Substitutions in a nanobody against ribosomal protein bL12

The target is large ribosomal subunit protein bL12 from Xylella fastidiosa.

Target sequence: MSLTNEKIVEAIAEKSIMEVMELVKAIEDRFGVSAAAPVMVSGSAAAAAPVEEQTEFTVTLKEAGAKKVEVIKAVRAVTGLGLKEAKDLTEAGGILKEAVSKEEAEKIKKELEAAGATVEVK

Starting nanobody, numbered sequentially along the chain: EVQLVESGGGVVQPGGSLRLSCAASGFTLRIRNAYWYRQAAGIERELIASIYGDEPAKYVDSVKGRFTISRDNSENTMYLQMNSLRAEDTGLYYCATIYFVRGLALFVWGQGTLVTVSS

Predicted structure:
Amino acid sequence: MSLTNEKIVEAIAEKSIMEVMELVKAIEDRFGVSAAAPVMVSGSAAAAAPVEEQTEFTVTLKEAGAKKVEVIKAVRAVTGLGLKEAKDLTEAGGILKEAVSKEEAEKIKKELEAAGATVEVK
Amino acid sequence: EVQLVESGGGVVQPGGSLRLSCAASGFTLRIRNAYWYRQAAGIERELIASIYGDEPAKYVDSVKGRFTISRDNSENTMYLQMNSLRAEDTGLYYCATIYFVRGLALFVWGQGTLVTVSS
């Protein structure tokens, strides 16, 4: 009896997101890989790897600063949130964007810092 | 569709403890931004605790040291542990999160759970 792809999908669908994440970790451990390492190592063993250059970034609003209204406007533009929700996020802090390019992340950071906010890109 | 449902509110004496839960339902991959707000009568809803990304939890001064926010992504749930409760902690408590879909953000609120601190 073989385990079909449909059965695997059904089993995964019954799991929580955290259980799926634990499954991914177990698969990585069993095959001796991480999300990036085997592909990057095999492709760059002989040369200086561009691997050190991160390609996806997360932009986090840490502090809004003194010009809150200007920061709210920038948060609306970045997130697409309505005014009330953008105000709430600006006051609370939090992740504004995930999985964006370095250029986009730095653009967002620069715009928010110009409005007076403290922003982290990592 | 993502929904948040709070539970664990109730009546408690001063000095007592409650643990609020906020269960997320729908297709949520990961709780990235987690917030707890409270609203006392006649006052605007205020942020009291937050935790987002890999950052340490943040609290307003009035609850710092008494309340603890946490997340359990295996249960898709946010928590607020409330200790040393005071009468001024009475109010409606809301959880909130931000859900990201293809570059858009959706701010999602629960309906609120009532906490009453009285003798």

All structures are predicted, and every effect on binding reflects a computed interface score rather than a measurement.

The first mutant, E55L with L106E, is superior to the starting design by the score and becomes the running best. In CDR2, Glu55 forms salt bridges with target Lys62 and Lys122 but lies near the like-charged Glu120. Leu55 simply rests against Lys62, which may relieve repulsion. Binder position 106 only grazes target Leu81 either way, although the two effects cannot be separated.

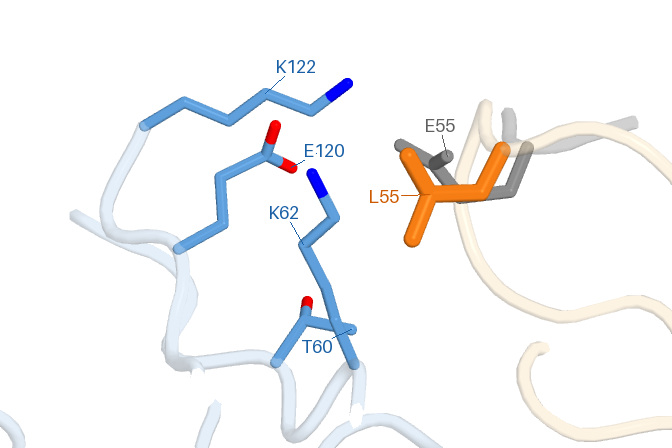
E55L beside target Lys62, Glu120 and Lys122, with the old side chain gray, the new one orange and target residues blue. Each close-up shows one of several predicted models, with close polar atoms joined by dashes; some don't hold up in repeat predictions, and the text doesn't count them.

The CDR2 substitution Y52V is inferior by the score. Tyr52 lies against target Thr60, Gly93 and Gly94, whereas the shorter valine reaches only the glycines. Binder Tyr37 gains a hydrogen bond to target Asp88, but binder Phe107 leaves Asp88 and Leu89, so lost packing may outweigh the gain.

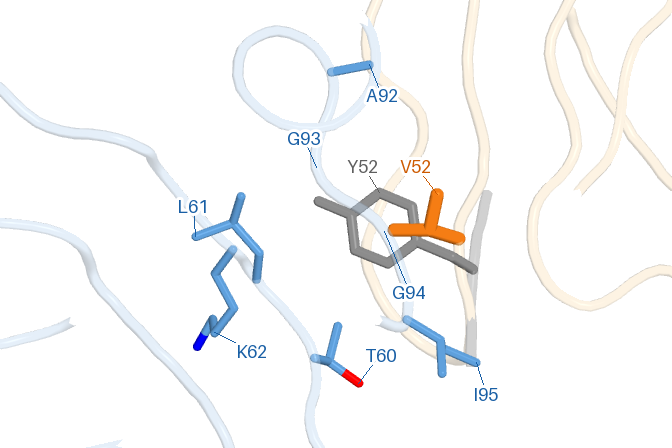
Y52V beside target Thr60, Gly93 and Gly94.

Combining L29K, N33Q and Y52I leaves the score about level, and the running best stands. In CDR1, position 29 makes no steady contact, and Gln33 keeps the hydrogen bond of Asn33 to the target Ile95 backbone while losing Gly94. Ile52 gives up target Thr60. New hydrogen bonds from binder Tyr37 and Lys58 may offset reduced packing on target Asp88 and Ala92.

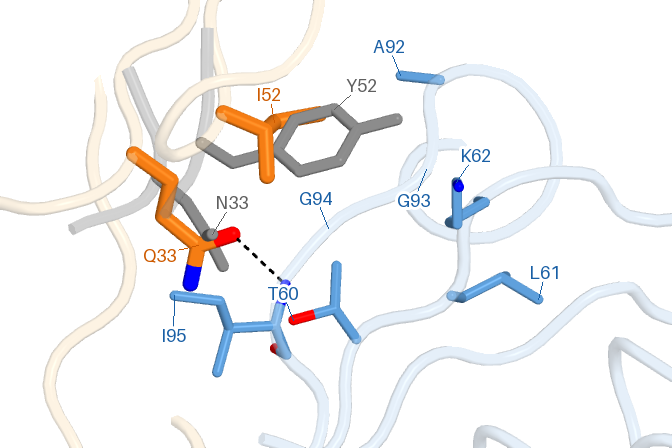
Y52I and N33Q near target Thr60, Gly94 and Ile95.

A mutant carrying N33Q, Y52I and A57P is inferior to the running best. Positions 33 and 52 change as before, and neither residue at 57 engages the target. Binder Arg32 loses its salt bridge to target Glu98, a possible cost despite a new one between binder Glu44 and target Lys84.

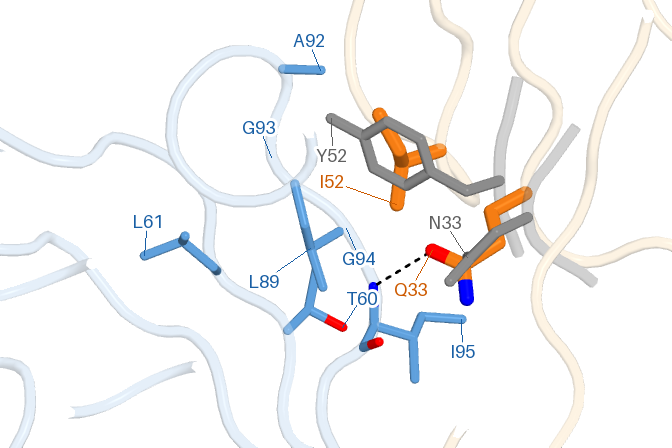
Y52I and N33Q near target Gly93, Gly94 and Ile95.

In CDR3, I98W with L104S proves inferior by the score. Ile98 touches target Leu89, and tryptophan adds Thr79, Ile95 and Leu96, while position 104 stays marginal. However, binder Phe100 shifts off target Ile95, and binder Gly103 loses its backbone hydrogen bond to target Lys97. The large indole may win its contacts by displacing its neighbours.

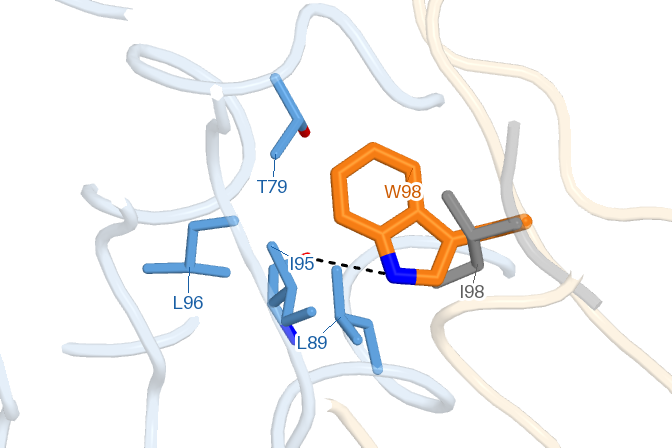
I98W among target Thr79, Leu89, Ile95 and Leu96.

With N33Q, Y52I and D54G together, the mutant is inferior. Gln33 preserves the contacts of asparagine here, but Ile52 lacks target Thr60, and Gly54 forfeits the salt bridge from Asp54 to target Lys122. Binder Arg32 also slips off target Ile95. Any of these losses could contribute.

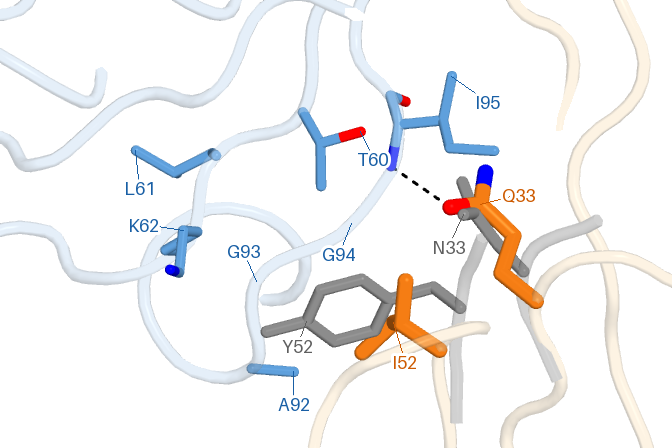
Y52I and N33Q beside target Thr60, Gly93 and Ile95.

The combination of N33Q, Y52I and Y99R is superior by the score, and all three enter the running best. Gln33 bonds to the target Ile95 backbone, and Ile52 covers target Gly93 and Gly94. Binder Tyr37 and Leu47 take over target Asp88 from binder Phe107. Similar shifts occur in inferior mutants, which points toward Y99R, yet neither tyrosine nor arginine at this CDR3 position makes steady contact. The contacts do not explain the gain.

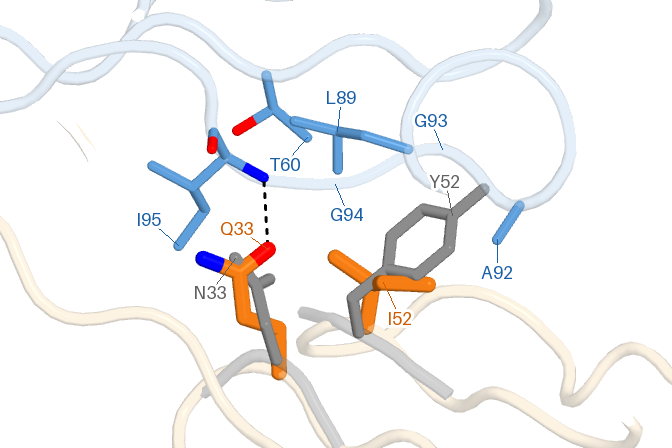
Y52I and N33Q near target Gly93, Gly94 and Ile95, with the old binder laid onto the new pose.

Introducing I52Q, L55W and F100Y gives a far inferior mutant. Gln52 shifts from target Gly94 toward Ala92, while Trp55 spreads beyond target Lys62 onto Thr60, Gly93 and Gly94. Phe100 lies along target Ile95 through Glu98; tyrosine bonds to the Ile95 backbone but releases Leu96 and Lys97. Binder Tyr35 and Lys58 also lose hydrogen bonds to the target backbone. Crowding and lost packing are both plausible causes.

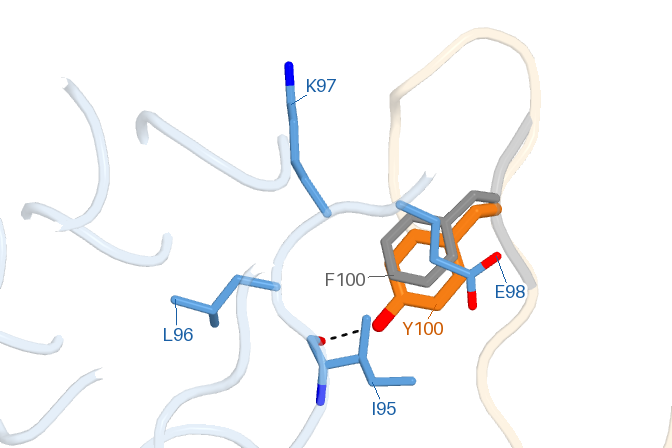
F100Y against target Ile95, Leu96, Lys97 and Glu98.

By the score, K58V alone is inferior. In CDR2, Lys58 donates hydrogen bonds to the backbone of target Lys62 and Ala92 and leans on Ala92. Valine, short and without a side-chain donor, merely brushes Ala92, suggesting that this position needs both reach and a polar tip.

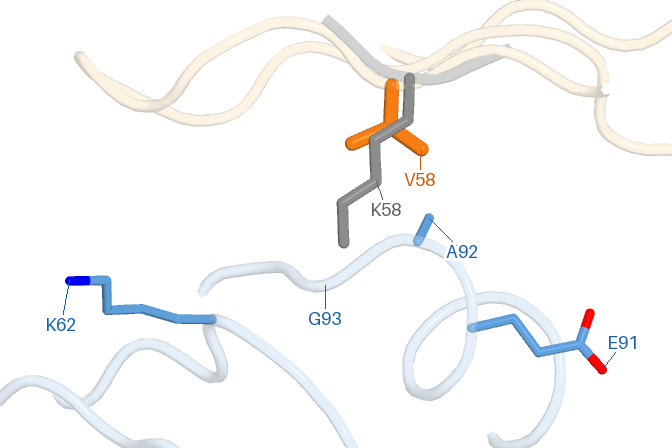
K58V near target Lys62 and Ala92.

The F100H mutant is inferior to the running best. Histidine forms hydrogen bonds to the backbone of target Ile95 and Leu96, but abandons the packing of phenylalanine against Leu96 and Lys97. As with tyrosine, new polar bonds seem a poor exchange for broad nonpolar contact, perhaps because polar groups must shed water to make them.

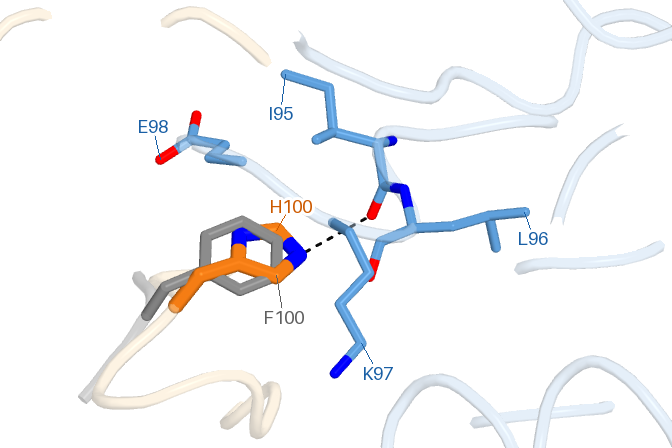
F100H along target Ile95 to Glu98, with the old binder laid onto the new pose.

The substitution I52V makes little difference to the score and is not retained. Valine keeps target Gly94 and loses Gly93. Meanwhile binder Asp54 gains a salt bridge to target Lys122 but approaches the like-charged Glu120, and these small changes may cancel.

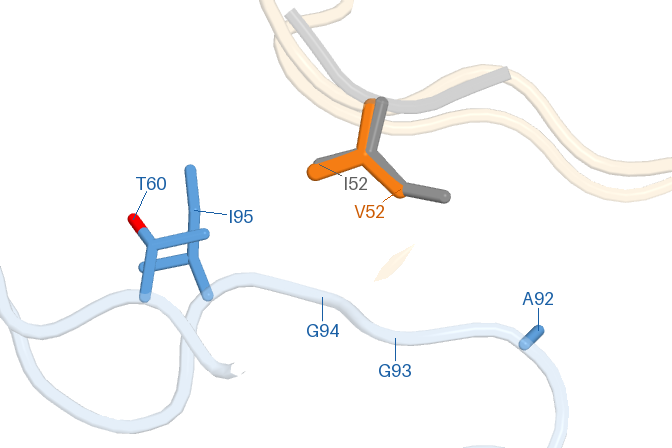
I52V beside target Gly93 and Gly94.

The CDR3 substitution G103E is probably inferior by the score. The backbone hydrogen bond to target Lys97 persists, and the new carboxylate finds no partner. Binder Tyr35 and Lys58 stop packing against target Ala92, and binder Leu47 leaves target Asp88, so replacing the flexible glycine may alter how the nanobody sits.

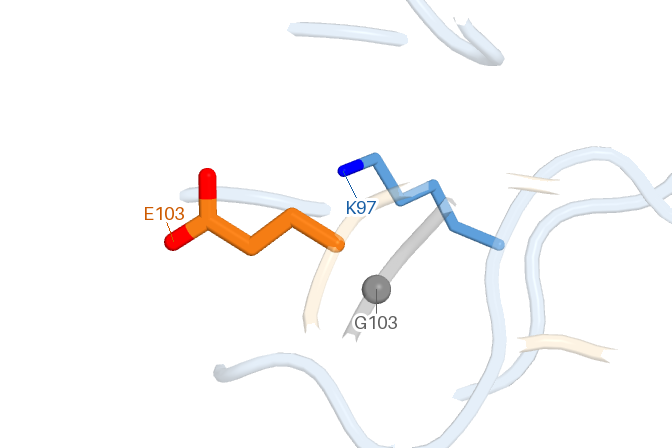
G103E beside target Lys97.

Pairing G26H with A105Y produces a mutant that is far inferior by the score. Position 26 in CDR1 has no steady contact. Ala105 in CDR3 fits against target Thr79 and Leu81, with a hydrogen bond between its backbone and that of Thr79. Tyrosine extends to target Ile95, Leu96 and Lys97, but that bond disappears, as does the contact of binder Ile98 with target Leu89. A small residue may be what lets the backbones meet, though G26H is not tested separately.

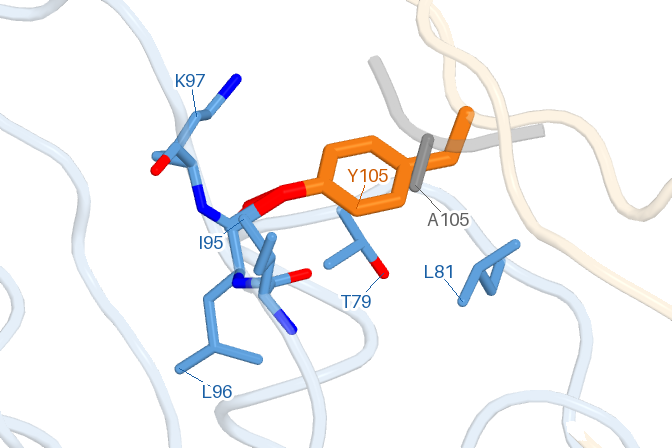
A105Y among target Thr79, Leu81 and Ile95 to Lys97.

A mutant with I52V, L55S and E106Q is about equal to the running best, which stays in place. Val52 again loses target Gly93, Ser55 replaces the packing of leucine on target Lys62 with a hydrogen bond, and position 106 still only skims target Leu81. Either way of meeting Lys62 appears acceptable.

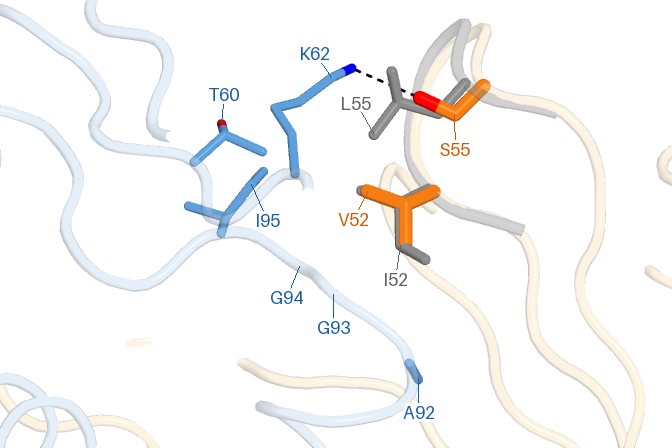
I52V and L55S near target Lys62, Gly93 and Gly94.

Together, G26T and Q33F are far inferior. Position 26 again makes no lasting contact. Phe33 touches target Thr60 and Ile95, but its ring cannot supply the hydrogen bond that glutamine makes to the Ile95 backbone. That loss is a likely cause, although the pair does not isolate it.

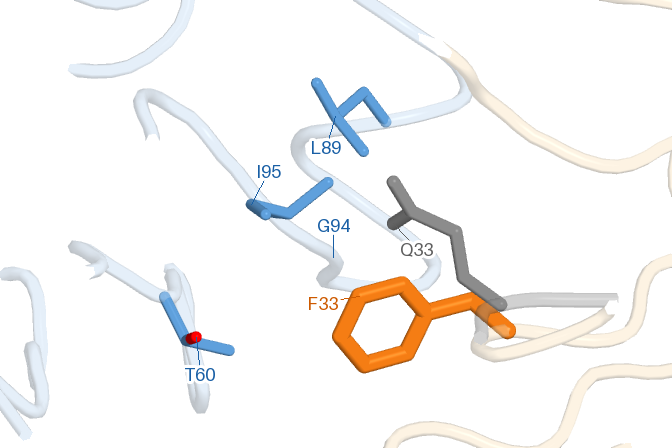
Q33F beside target Thr60 and Ile95.

On its own, L29K is slightly superior by the score and is carried forward. Leu29 has no steady partner, whereas lysine just reaches target Glu98, and binder Leu47 regains target Ala92. A weak attraction between opposite charges at the rim would fit the small gain.

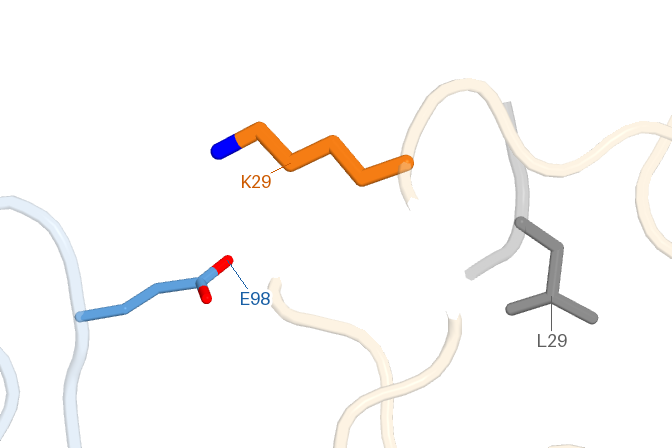
L29K near target Glu98, with the old binder laid onto the new pose.

The best design overall thus carries L29K, N33Q, Y52I, E55L, Y99R and L106E. It is far superior to the starting design by the score, and its interface is predicted with moderate confidence.

Final sequence: EVQLVESGGGVVQPGGSLRLSCAASGFTKRIRQAYWYRQAAGIERELIASIIGDLPAKYVDSVKGRFTISRDNSENTMYLQMNSLRAEDTGLYYCATIRFVRGLAEFVWGQGTLVTVSS

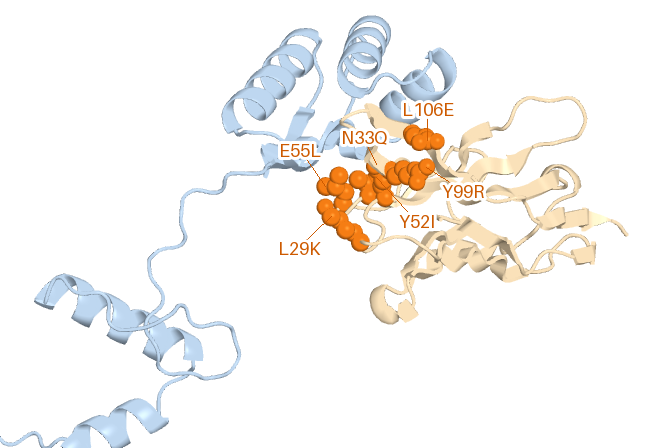
The final complex, with the target pale blue, the binder pale orange and side chains that differ from the start as orange spheres.

The predictions favor a binder that follows the target from Ala92 to Glu98 and satisfies its exposed backbone. On the binder, this means an amide at position 33 for target Ile95, Tyr35 for target Gly93, and a long donor such as Lys58 for the backbone of nearby target Lys62. A nonpolar ring at 100 covers target Ile95 through Glu98, and the charge of Glu98 is met by binder Arg32 and, marginally, Lys29. Framework Tyr37 and Leu47 hold target Asp88, while CDR3 appears best with moderate bulk at Ile98 and small residues at Gly103 and Ala105.

Binder position 52 accepts isoleucine or valine once Gln33 and Arg99 are present, although valine is inferior to tyrosine without them. Position 55 appears to suit a modest, uncharged side chain, and Arg99 accompanies a gain that remains unexplained. The predictions disfavor removing the hydrogen-bonding groups at 33 or 58, making the ring at 100 more polar, and placing large aromatics at 55, 98 or 105. Those aromatics are tested only alongside other substitutions, but each adds contacts in a mutant that loses existing backbone hydrogen bonds and is predicted to bind less well.